User: The target is a bacterial DUF2249 domain-containing protein: MKTKTETPDLLLDVRPVPPRARLETIMGAYRRLAPGEVLELVVDHEPSCMYYTLLAEQGAEAFRFTYLERGPEVWRVQVEKRKAGP

The starting minibinder has 71 residues: SEEEFVRFRERMVRKLARLISRERLRELVKFLAKVDLDDPDLREEYAEMLERIYLRLKRRHERRRRGRGNQ

Where do they meet?

Reply: The site is mostly helical. Binder helix 2 lies against target S48, Y52, L55 and A56. Binder helix 3 covers target L23, C49 and T53 and forms salt bridges with target R20, E24 and E57. All structures and binding outcomes here are predictions, with no measurements behind them.

User: What does R24T/Y46F do?

Reply: Predicted binding is much weaker. In the starting binder, R24 hydrogen-bonds to the backbone of target A56, and Y46 rests on target C49. The mutant cannot be placed reliably, so its contacts are unknown.

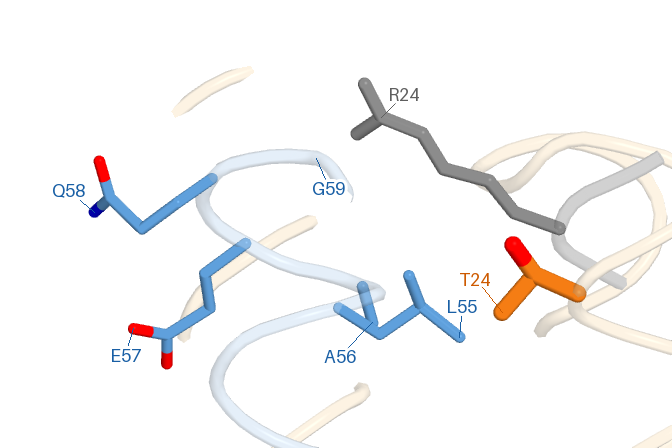
R24T near target A56 and G59, with the old side chain gray, the new one orange and target residues blue. In every panel, a dashed line is a polar contact in that particular model; a bond that most other predictions lack is treated as absent in the text.

User: And E44R/R52P?

Reply: This pair is predicted to be deleterious. Binder position 44 loses its salt bridge to target R20, and position 52 loses those to target E24 and E57. Proline may also distort helix 3, though the two effects cannot be separated.

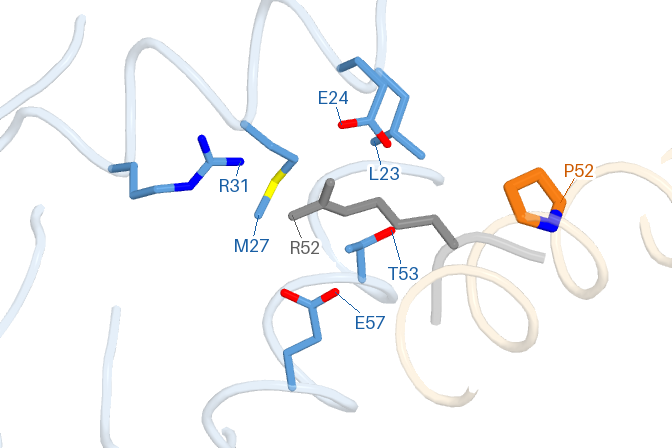
R52P beside target L23, E24, M27 and E57.

User: What about R24H/R60K?

Reply: It is predicted to be strongly deleterious. The original arginines hydrogen-bond to the target backbone at A56 and E57, respectively. Shorter side chains might not reach, but the mutant's placement is too uncertain to tell.

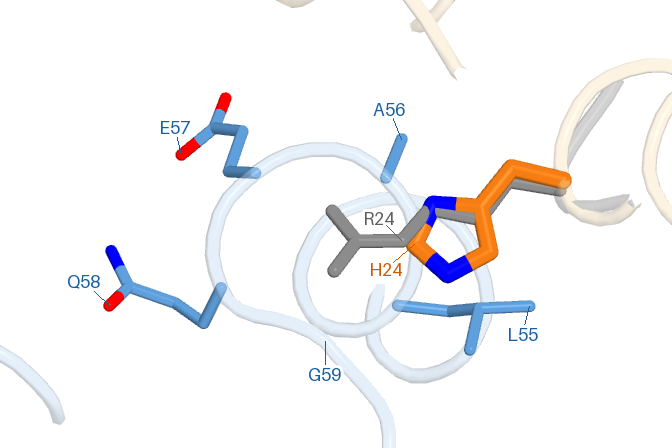
R24H overlaid on the earlier pose, near target A56 and G59.

User: How does D36E/I53V fare?

Reply: Predicted binding is far weaker, with no dependable arrangement of the complex. Binder D36 has no stable target contact, whereas I53 fits against target T53 and A56. Trimming that side chain is a plausible, unproven cause.

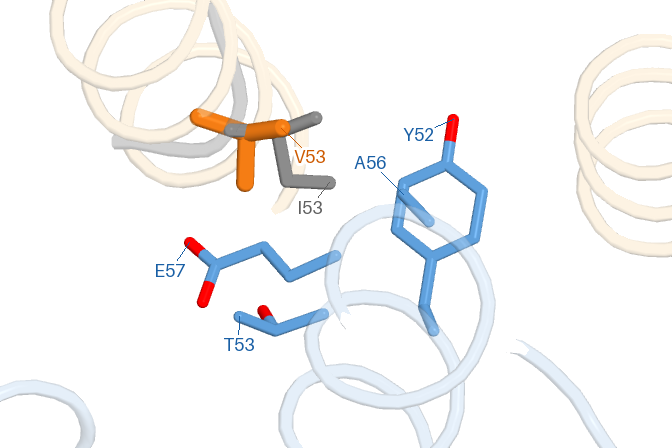
I53V beside target T53 and A56.

User: And E44D/I53S?

Reply: This mutant is predicted to be highly deleterious, and its position is unresolved. It shortens the acid that pairs with target R20 and puts a small polar group where isoleucine meets target T53 and A56. Either could contribute.

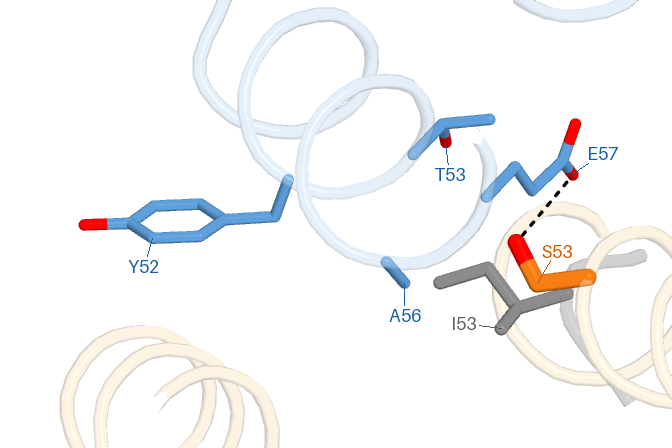
I53S beside target T53 and A56.

User: What happens with F31V/E45M?

Reply: Predicted binding weakens sharply. The binder gives up the ring lying against target S48 and Y52, and the carboxylate that hydrogen-bonds to target H45. No trustworthy model shows what replaces them.

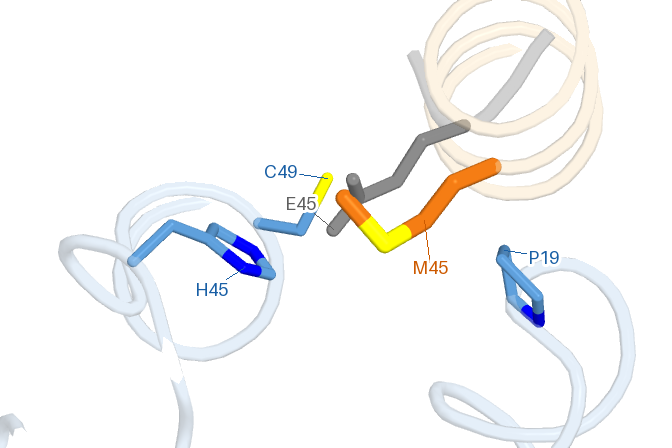
E45M near target P19, H45 and C49.

User: And E45Y/R56H?

Reply: Predicted binding is weaker, so the start remains the best design so far. There, binder E45 meets target H45 and C49, and binder R56 leans on target E57. The mutant's contacts are too uncertain to explain the loss.

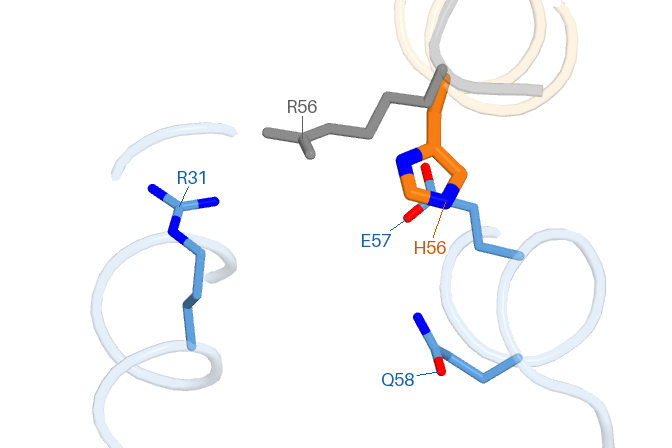
R56H overlaid on the earlier pose, near target R31, E57 and Q58.

User: What does E27A do alone?

Reply: It is predicted to be strongly beneficial and gives the best design so far. On binder helix 2, glutamate presses against target L55, while alanine only grazes target Y52 and L55. Binder R60 also gains contact with target P86. The benefit may come from removing a charge beside a hydrophobic surface.

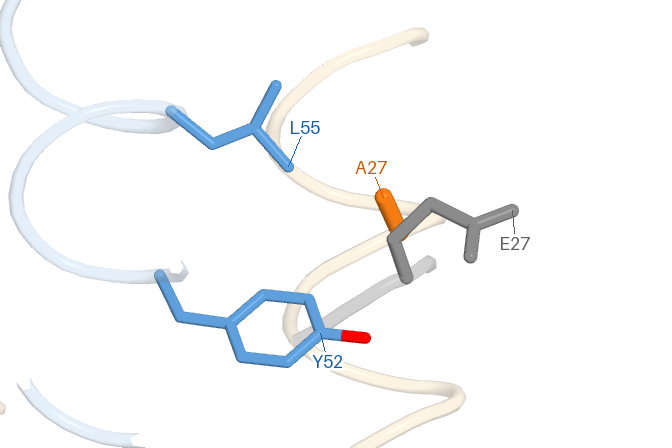
E27A beside target Y52 and L55.

User: With E27A kept, what about L28F/Y46I?

Reply: Predicted binding is much weaker. Binder positions 28 and 46 still touch target Y52 and C49, respectively. Binder E45 leaves target C49 and binder M49 gains target L23, but these shifts hardly explain so large a drop.

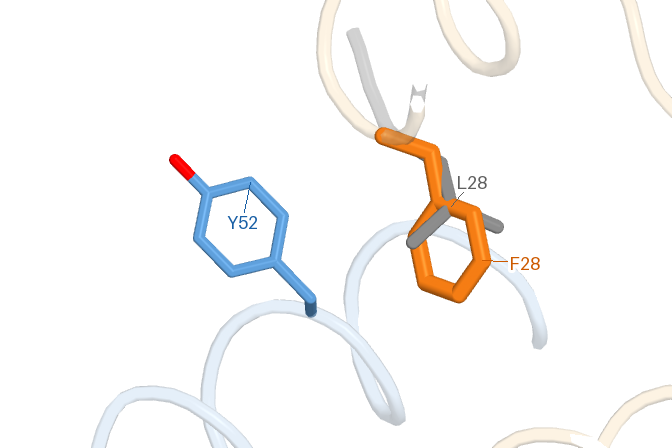
L28F beside target Y52.

User: And E44Q?

Reply: It is predicted to be roughly neutral and is not kept. The salt bridge to target R20 becomes a glancing contact, while binder M49 gains target L23. That charge pair appears dispensable here.

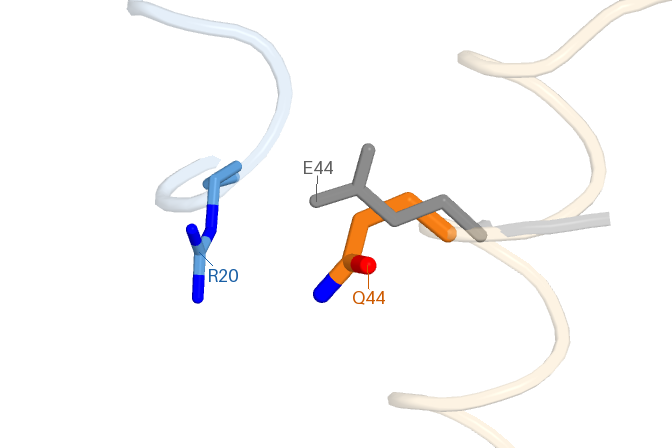
E44Q beside target R20.

User: How about R24E/F31K?

Reply: The pair is predicted to be severely deleterious, leaving no reliable placement. Glutamate cannot donate the hydrogen bonds that arginine makes to the backbone of target A56 and Q58. Lysine also replaces the ring at target S48 and Y52 with a flexible, charged chain.

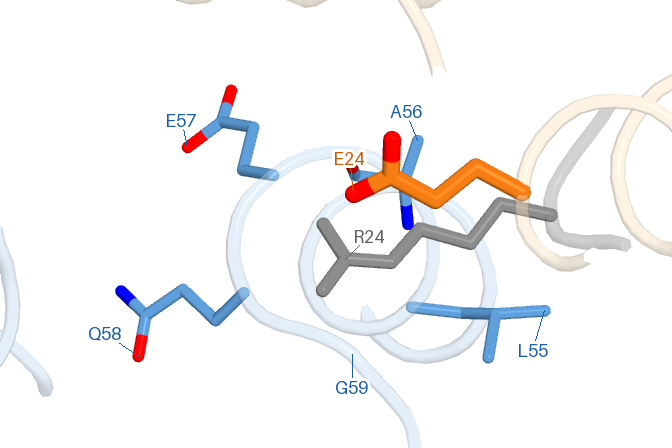
R24E overlaid on the earlier pose, near target A56, Q58 and G59.

User: And R24I/I53L?

Reply: Predicted binding is weaker. Binder I24 touches target L55 and A56 but lacks arginine's hydrogen bonds, while binder L53 retains target T53 and A56 and adds E57. The binder gains contacts at target P19, R20 and H45, but its R56 and R60 lose packing against target E57 and P86. The new packing apparently does not offset the losses.

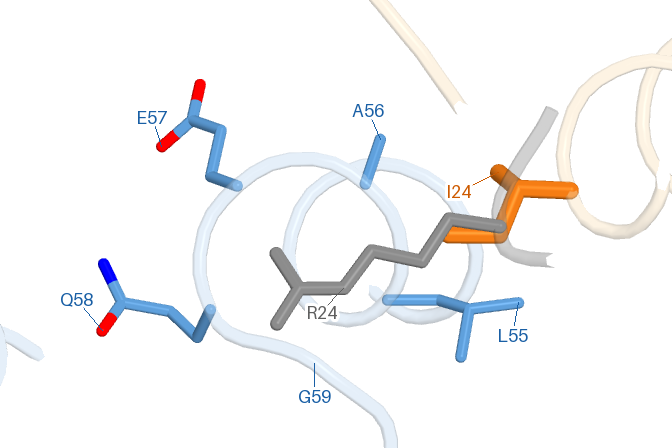
R24I near target L55 and A56.

User: What does I20L/E48I do?

Reply: It is predicted to be beneficial, and both substitutions join E27A in the best design so far. Faint contacts become closer packing: L20, in a binder loop, against target A56, and I48, on helix 3, against target R20. Some contacts elsewhere disappear, including binder E45 with target C49. Better nonpolar fit may explain the gain, but neither substitution can be credited alone.

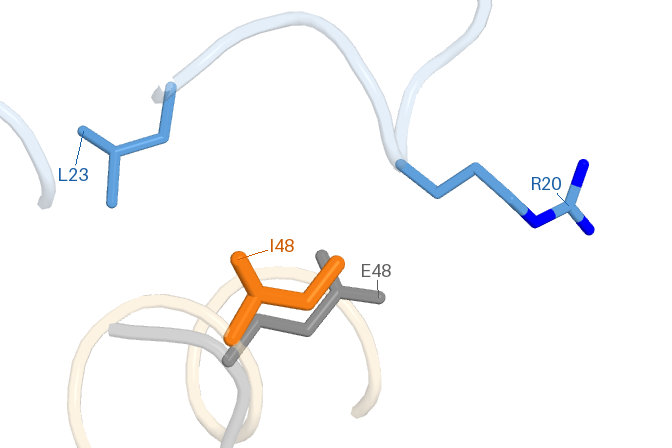
E48I beside target R20 and L23.

User: What if L20A follows?

Reply: Predicted binding becomes far weaker. Alanine does not reach target A56, and binder R24 stops packing there too. This single substitution suggests that position 20 needs hydrophobic bulk.

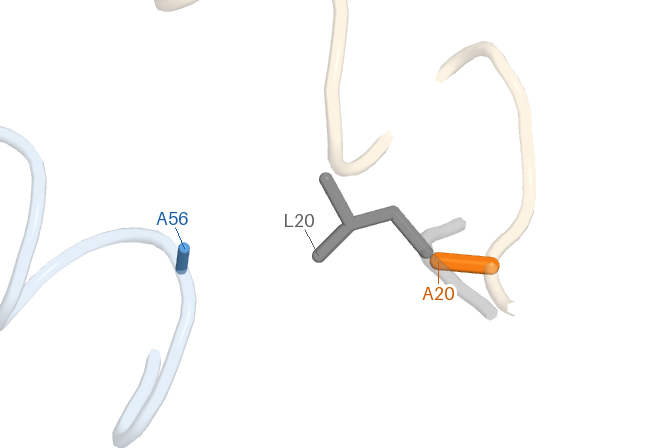
L20A near target A56.

User: And Y46V/L55R?

Reply: Predicted binding is stronger, making this the best design so far. Binder position 55, previously without a stable contact, forms a salt bridge with target E24. The smaller V46 only brushes target C49, while binder E45 settles against target H45 and C49 and binder L28 leaves target Y52. The new charge pair, the repacking or both could be responsible.

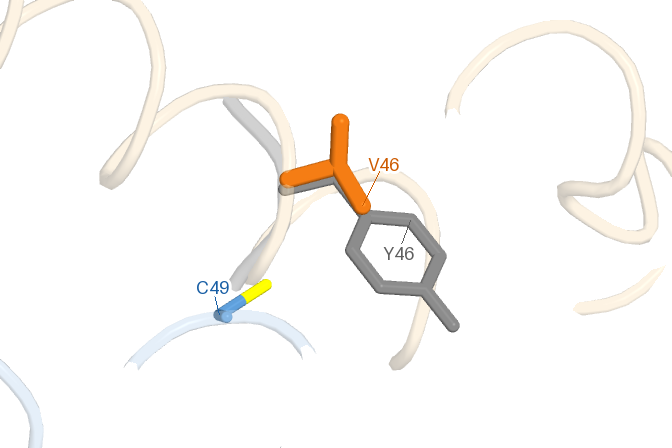
Y46V beside target C49.

User: From there, what about F31H/E45W?

Reply: It is predicted to be strongly deleterious, with no clear binding geometry. The ring facing target S48 and Y52 becomes more polar, and a bulky indole replaces the carboxylate at target H45. Either might disturb the fit.

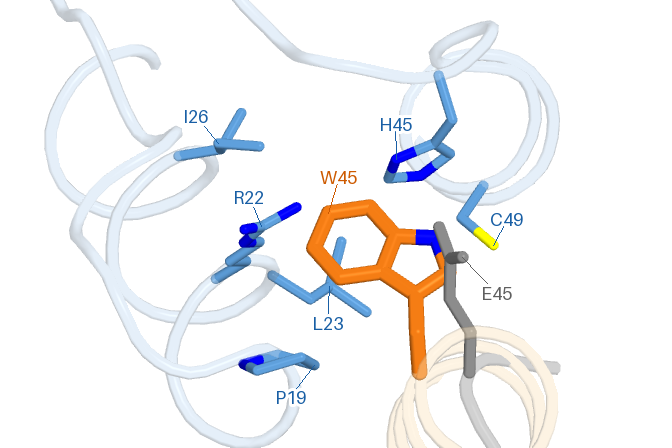
E45W near target L23, H45 and C49.

User: And F31K alone?

Reply: Predicted binding is much weaker. Lysine still touches target Y52 but no longer S48, and binder R60 loses target P86. This patch seems to prefer a broad, nonpolar ring.

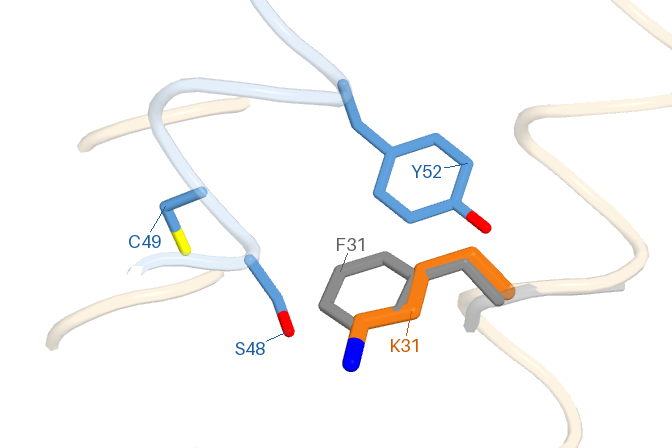
F31K beside target S48, C49 and Y52.

User: Which design ranks highest overall?

Reply: The one carrying I20L/E27A/Y46V/E48I/L55R, whose predicted binding is much stronger than the start's and whose interface is modelled with confidence: SEEEFVRFRERMVRKLARLLSRERLRALVKFLAKVDLDDPDLREEVAIMLERIYRRLKRRHERRRRGRGNQ

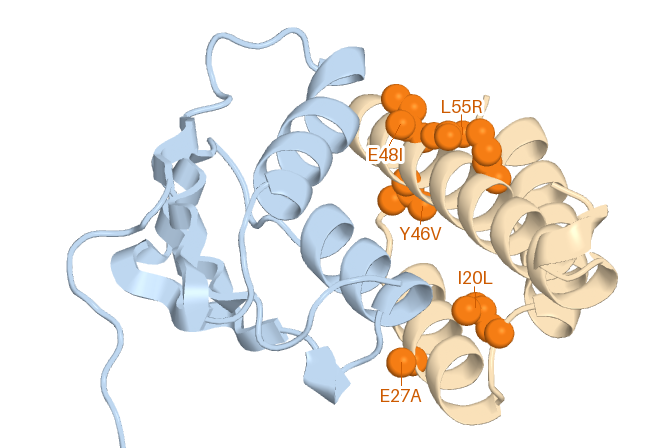
The final complex, with the target pale blue, the binder pale orange and side chains that differ from the start as orange spheres.

User: What does this target want from a binder?

Reply: The predictions favor nonpolar contacts along the target helix running from S48 to A56. Single substitutions give the clearest guidance: phenylalanine at binder position 31 against target S48 and Y52, leucine over alanine at 20 against target A56, and alanine over glutamate at 27 beside target L55.

Evidence from paired substitutions is less specific. It favors binder R24 and R60 for hydrogen bonds to the target backbone, I53 against target T53 and A56, E45 at target H45, and I48 against target R20. Binder R52 and R55 complement target E24, with R52 also reaching target E57. The charge at binder position 44 seems optional.

The predictions argue against shrinking binder L20, putting lysine at 31 or restoring the acid at 27. More tentatively, they discourage proline in helix 3 and replacing binder R24, E45 or I53.